# Minibinder variants against an ArsR/SmtB family transcription factor

The target is an ArsR/SmtB family transcription factor from Oscillospiraceae.

Target sequence: MEVCRECVEQRSALAAEFEPLGALFAALGEGNRQRVLLALLTCRQVGLRTEELAERTHLSRPAVSRHLRLLREVGAVAVYRQGTRNYYYPNAEADCWRRLRTLAGHICDVVDSAAEEGYPHFEEEAF

Starting binder sequence: DKEKEDFKNQISFFALLAAAVLASMGPSDKLFEKYAKKIDRAAKKVIKAIDKSDLEEMKKIFKNFIIGVLDLLILAKKELQ

Computed backbone of the complex, before any changes:
Amino acid sequence: MEVCRECVEQRSALAAEFEPLGALFAALGEGNRQRVLLALLTCRQVGLRTEELAERTHLSRPAVSRHLRLLREVGAVAVYRQGTRNYYYPNAEADCWRRLRTLAGHICDVVDSAAEEGYPHFEEEAF
Amino acid sequence: DKEKEDFKNQISFFALLAAAVLASMGPSDKLFEKYAKKIDRAAKKVIKAIDKSDLEEMKKIFKNFIIGVLDLLILAKKELQ
């Protein structure tokens, strides 16, 4: 069965789009960090303090602080100060979410186009 | 080993993203489970391979993983059609 060279090149080009997002993927791929982000996404308050996050996630305060720092570095989480307290919240306007949406859309486009071509492709050796 | 942990996290997140794309296709529960399991198995195998690899090999492994997962998504889409 003949492999479509254009389809292979499109998939390779899409894989290359991933490289500039590596830091974001690394930040979002760790399980405890996902738990911290999820707690922020599901809380009904406008942000949470580190102590509150530690309680909700069952993580230590130092671990939560480290996760929040990494999430802030990639723009997924923001902080505001009220009095002497810092409140962390998901950054809904973050460019990182728009980049993920764009990448997901490109994945969908490549998949849809390749499927419509009626083109089988197997990479058994990759697995 | 910080580099290896970063690659493993990247693999895990891409697998999650791929599962989300699969779900967006509107598959039956059976079809979703079939391909989600394939994606999960592929991610676990690649994560294990990372422990035995240097940096250049890790980058190659990850690129091949992305391409392989895209192929799984294409097969799932064709089965829906």

All structures and effects on binding described here are computed predictions, not measurements.

1. The first mutant carries Leu70→Asn in the binder's third helix, where leucine rests against the target's Arg11, Leu14 and Ile107. The predicted verdict is a setback, so the starting design remains the current lead. The mutant cannot be placed reliably on the target. Asparagine is about the size of leucine, but its polar amide probably suits this largely oily patch poorly.

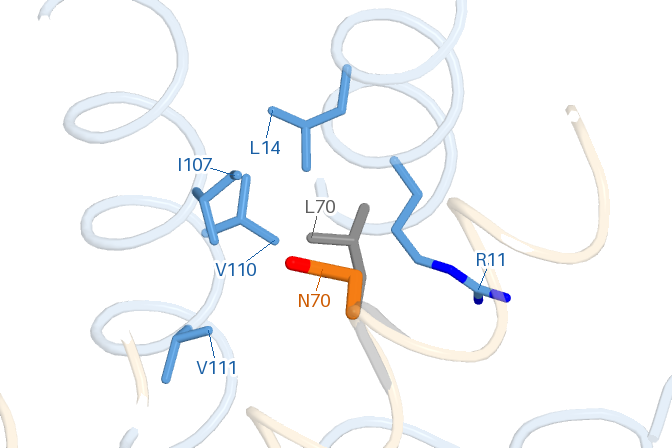
Leu70→Asn, with the old side chain gray, the new one orange, and target residues, including Arg11, Leu14 and Ile107, blue. Dashes in these pictures mark polar contacts in a single prediction; the text goes by what most predictions agree on, which may be fewer bonds.

2. Leu17→His changes a first-helix residue that touches the target's Phe25 and Ile107. With this edit, predicted binding weakens sharply, and leucine stays. No dependable bound structure emerges. A likely cause is that histidine's ring nitrogens need hydrogen-bond partners, which these hydrocarbon side chains cannot supply.

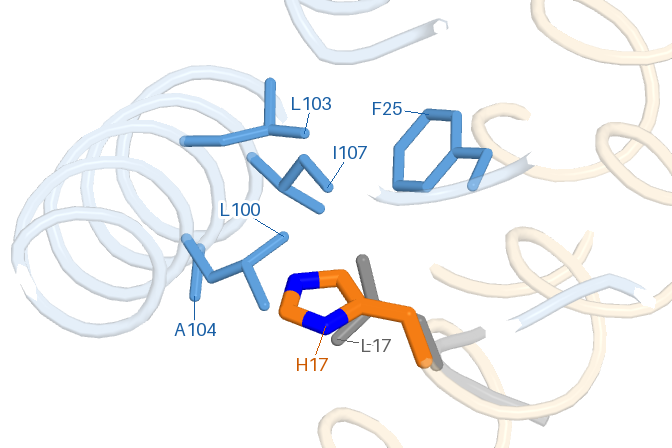
Leu17→His near the target's Phe25, Leu100 and Ile107.

3. Glu5→Arg reverses the charge of a first-helix residue that has no lasting contact with the target. Following the edit, computed binding is essentially unaltered, and the current lead stands. Arginine finds no steady partner either, which presumably explains why the charge matters so little.

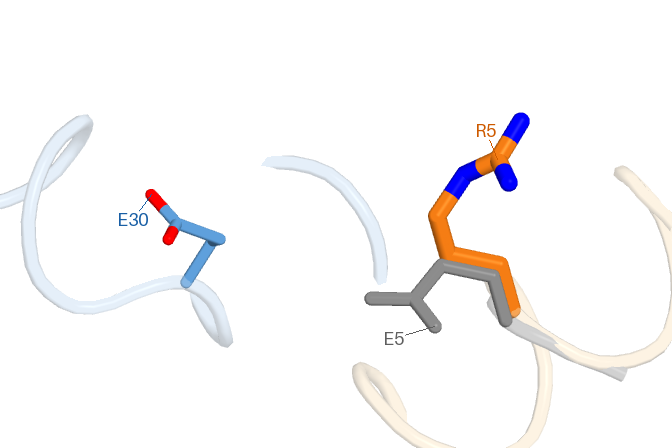
Glu5→Arg with the target's Glu30.

4. Asn9→Gly removes a first-helix side chain that lies against the target's Ala26, Gly29 and Glu30. Introducing it lowers the expected affinity, so it is dropped. The modelled complex is too uncertain to read contacts from. Glycine may cost twice, by giving up contact surface and by making the helix more flexible.

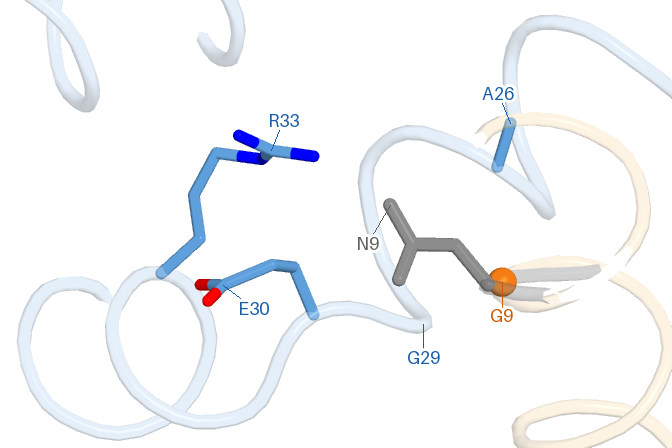
Asn9→Gly beside the target's Ala26, Gly29 and Glu30.

5. This mutant combines Gln10→Phe and Phe13→Ile in the first helix. The glutamine touches the target's Phe18, Gly22, Phe25 and Ala26, and the phenylalanine meets the target's Phe25, Leu28 and Leu100. Modelled binding deteriorates greatly versus the current lead, and neither edit is kept. There is no trustworthy arrangement to inspect. A ring at position 10 might crowd the target helix, and isoleucine at 13 might leave a gap, but their effects cannot be separated.

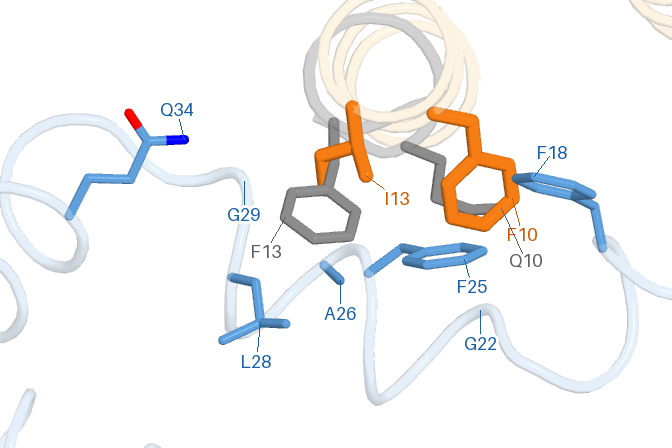
Gln10→Phe and Phe13→Ile with the target's Phe18, Gly22, Phe25 and Leu28.

6. Val21→Ile adds one carbon to a first-helix side chain that contacts the target's Ile107 and Cys108. The prediction is an improvement, and this mutant becomes the current lead. Isoleucine keeps both partners, while the binder's Leu17 loses touch with the target's Ile107. The larger side chain plausibly fills the same hydrophobic space more snugly.

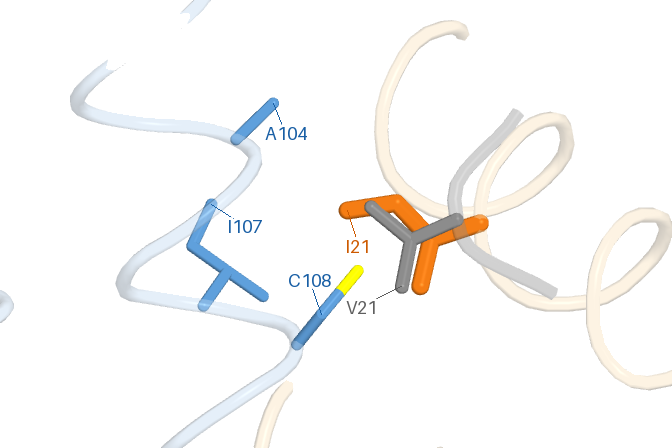
Val21→Ile near the target's Ala104, Ile107 and Cys108.

7. Lys78→Ile alters the third helix, where lysine leans on the target's Ala115 and Tyr119 and, in the starting complex, hydrogen-bonds to that tyrosine's backbone. With this edit, predicted binding improves, and it joins Ile21 in the current lead. Isoleucine touches only the target's Ala115, so the contacts alone do not explain the gain. A compact nonpolar group may be easier to bury there than a flexible, charged one.

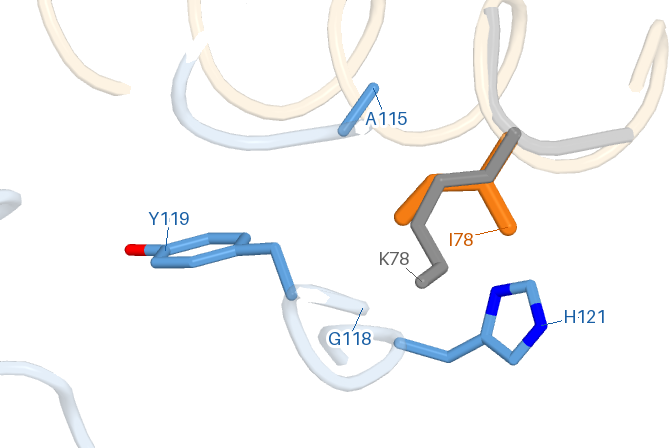
Lys78→Ile beside the target's Ala115 and Tyr119.

8. Ile78→Tyr puts an aromatic ring in place of the isoleucine resting on the target's Ala115. Following this edit, computed binding is reduced, so isoleucine stays. Tyrosine meets the target's Pro120 instead, and a salt bridge between the binder's Lys38 and the target's Glu124 disappears. The ring may be too long to settle where isoleucine sits.

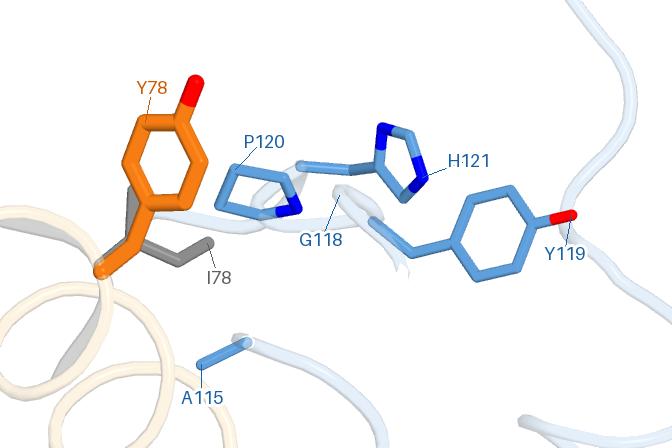
Ile78→Tyr with the target's Ala115, Tyr119 and Pro120.

9. Gln10→Thr shortens a binder side chain that, in the current lead, spans the target's Gly22, Phe25 and Ala26. Introducing it lowers predicted affinity, and glutamine is retained. Threonine reaches only Phe25 of that group. It probably lacks the length to lie along the target helix, and its branching next to the backbone is less favorable in a helix.

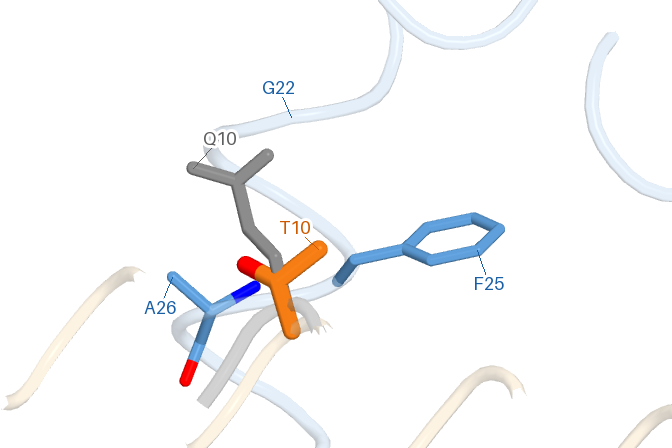
Gln10→Thr near the target's Gly22, Phe25 and Ala26.

10. Phe13→Met replaces the binder ring seated among the target's Phe25, Leu28 and Leu100. Against the current lead, modelled binding deteriorates, and the edit is set aside. Methionine keeps the first two partners but loses Leu100. Contacts appear from the binder's Phe14 to the target's Ile107 and from the binder's Leu17 to the target's Phe25, yet they do not compensate. This site seems to need a ring's breadth as well as its hydrophobicity.

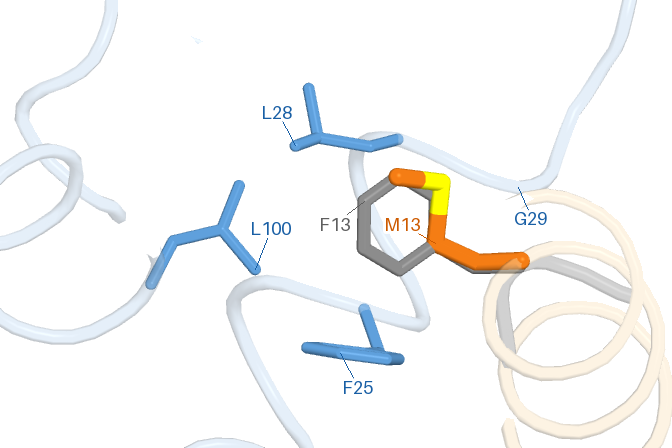
Phe13→Met among the target's Phe25, Leu28 and Leu100.

11. Gln81→Tyr changes the binder's C-terminal residue, which lies beyond the third helix and only grazes the target's Ala115. The computed result is a setback, leaving the current lead in place. Tyrosine makes no persistent contact, and the bridge from the binder's Lys38 to the target's Glu124 is lost. How the edit would cause that loss is unclear.

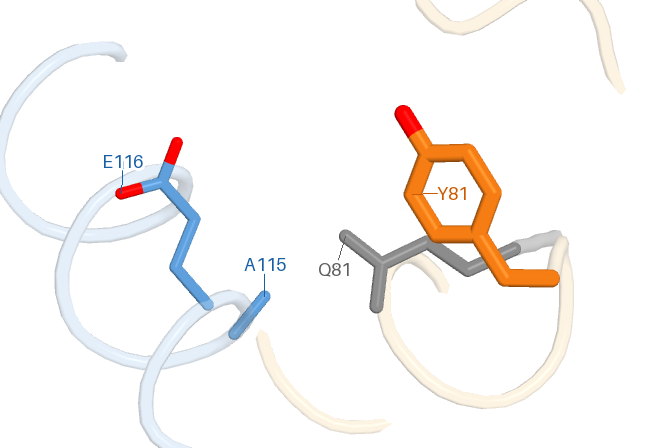
Gln81→Tyr with the target's Ala115 and Glu116.

12. Asn9→Lys places a positive charge where the binder's asparagine meets the target's Ala26, Gly29 and Glu30. With this edit, binding is predicted to weaken, so asparagine stays. Lysine keeps the first two contacts, loses Glu30 and comes close to the target's Arg33, which probably repels it. The binder's Lys38 also loses its salt bridge, while its Phe65 picks up the target's Phe127. A nearby glutamate does not guarantee that a lysine will be welcome.

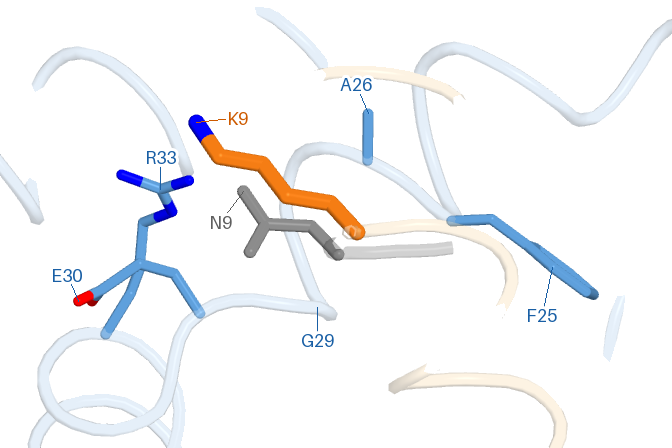
Asn9→Lys near the target's Ala26, Gly29, Glu30 and Arg33.

13. Phe62→Leu trims a third-helix residue that, in the current lead, only brushes the target's Phe18. Following the edit, modelled binding is enhanced, and this mutant becomes the current lead. Leucine packs properly against that ring, and the binder's Gln10, Phe14 and Leu17 gain contacts with the target's Phe18, Ile107 and Phe25, respectively. The smaller side chain may let the first helix settle closer to the target.

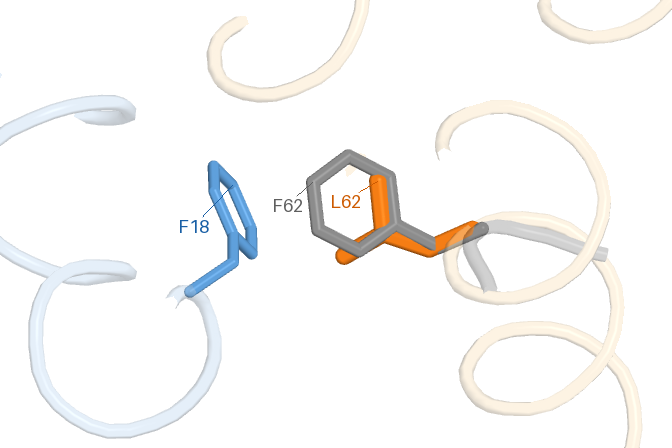
Phe62→Leu beside the target's Phe18.

14. Leu17→Met swaps the binder leucine touching the target's Phe25 for an unbranched nonpolar residue. Introducing it keeps expected affinity about the same, and the current lead retains leucine. Methionine makes the same contact. Read alongside the histidine mutant, this suggests that nonpolar character matters more here than exact shape.

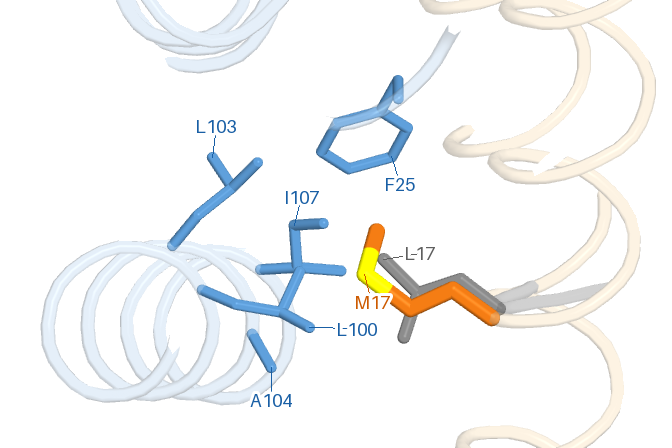
Leu17→Met near the target's Phe25, Leu100 and Ile107.

15. Ile74→Asp puts a carboxylate in the third helix, where isoleucine sits against the target's Val111 and Ala114. Predicted binding falls far below that of the current lead, and the edit is discarded. The binder's placement becomes uncertain. Stripping water from a charge to press it against nonpolar side chains is costly, which is the likely explanation.

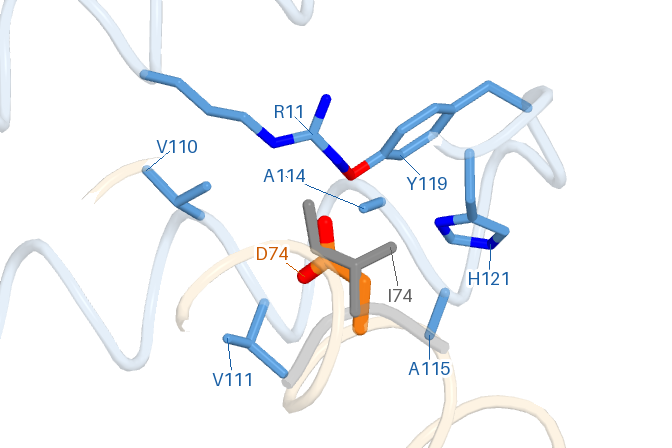
Ile74→Asp with the target's Val111, Ala114 and Tyr119.

16. This mutant pairs Asn9→Gly with Gln10→Met. The asparagine contacts the target's Ala26, Gly29 and Glu30, and the glutamine contacts the target's Phe18, Gly22, Phe25 and Ala26. In sum, the pair is a predicted setback and is not carried forward. Methionine preserves glutamine's partners, but glycine only skims the target's Phe25, Ala26 and Gly29. The binder's Leu72 also gains contact with the target's Phe127. Glycine was unfavorable alone and may account for the loss, leaving methionine's own effect unknown.

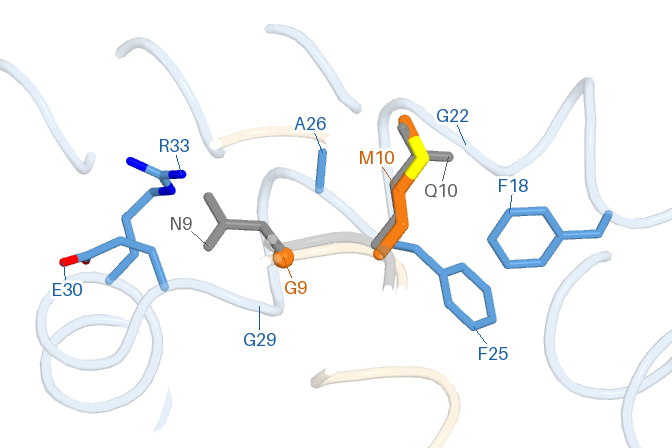
Asn9→Gly and Gln10→Met near the target's Phe18, Phe25, Ala26 and Gly29.

17. Ala19→Lys in the first helix comes with Glu33→Lys in the second, and neither original residue has a stable contact with the target. With both edits, computed binding improves, and the mutant becomes the current lead. Neither lysine engages the target steadily, so contacts do not explain the result. The added positive charge might complement the target's acidic residues at a distance or alter the binder's own stability, and neither edit can be credited alone.

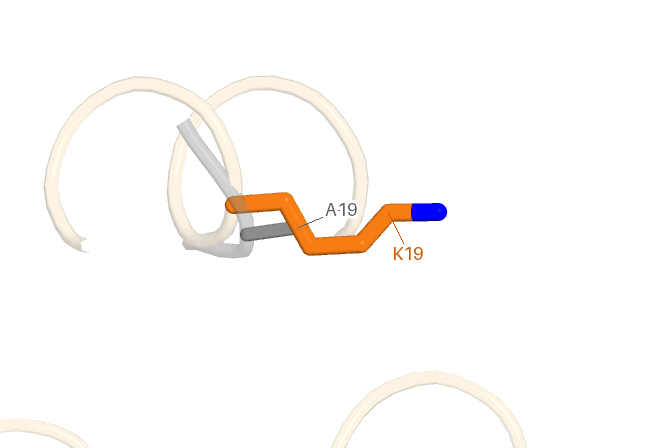
Ala19→Lys, with no target residue close enough to be drawn.

The best design of the series carries Ala19→Lys, Val21→Ile, Glu33→Lys, Phe62→Leu and Lys78→Ile, and it is predicted to bind far better than the starting design.

Final binder sequence: DKEKEDFKNQISFFALLAKAILASMGPSDKLFKKYAKKIDRAAKKVIKAIDKSDLEEMKKILKNFIIGVLDLLILAKIELQ

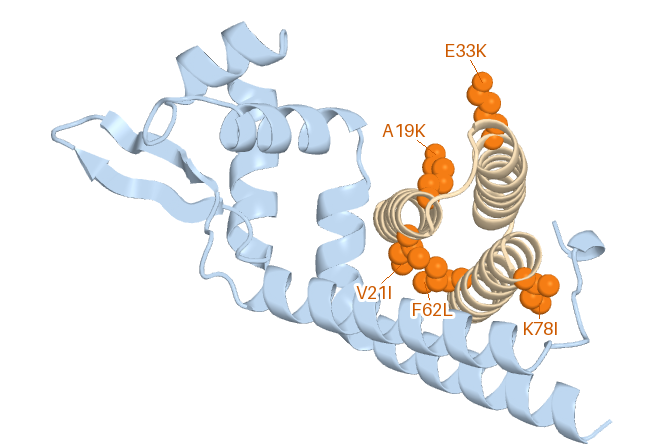
The whole final complex, with the target pale blue, the binder pale orange, and side chains that differ from the start as orange spheres.

Against this target, the predictions favor a mostly hydrophobic face built from the binder's first and third helices. On the first helix, they prefer Asn9 and Gln10 along the target's Phe18 to Glu30 stretch, an aromatic Phe13 reaching the target's Leu100, leucine or methionine at 17, and isoleucine over valine at 21. On the third, they prefer leucine at 62 and 70 and isoleucine at 74 and 78. The binder's Asp71 and Lys77 form modelled salt bridges with the target's Arg11 and Asp112, though no mutant tests them. Away from the interface, lysines at 19 and 33 are favored as a pair.

The predictions disfavor polar or charged replacements at binder positions 17, 70 and 74, glycine or lysine at 9, the shorter threonine at 10, and loss of the ring at 13. Size should be matched to each site, since at 62 and 78 a medium-sized aliphatic side chain is predicted to serve better than an aromatic one.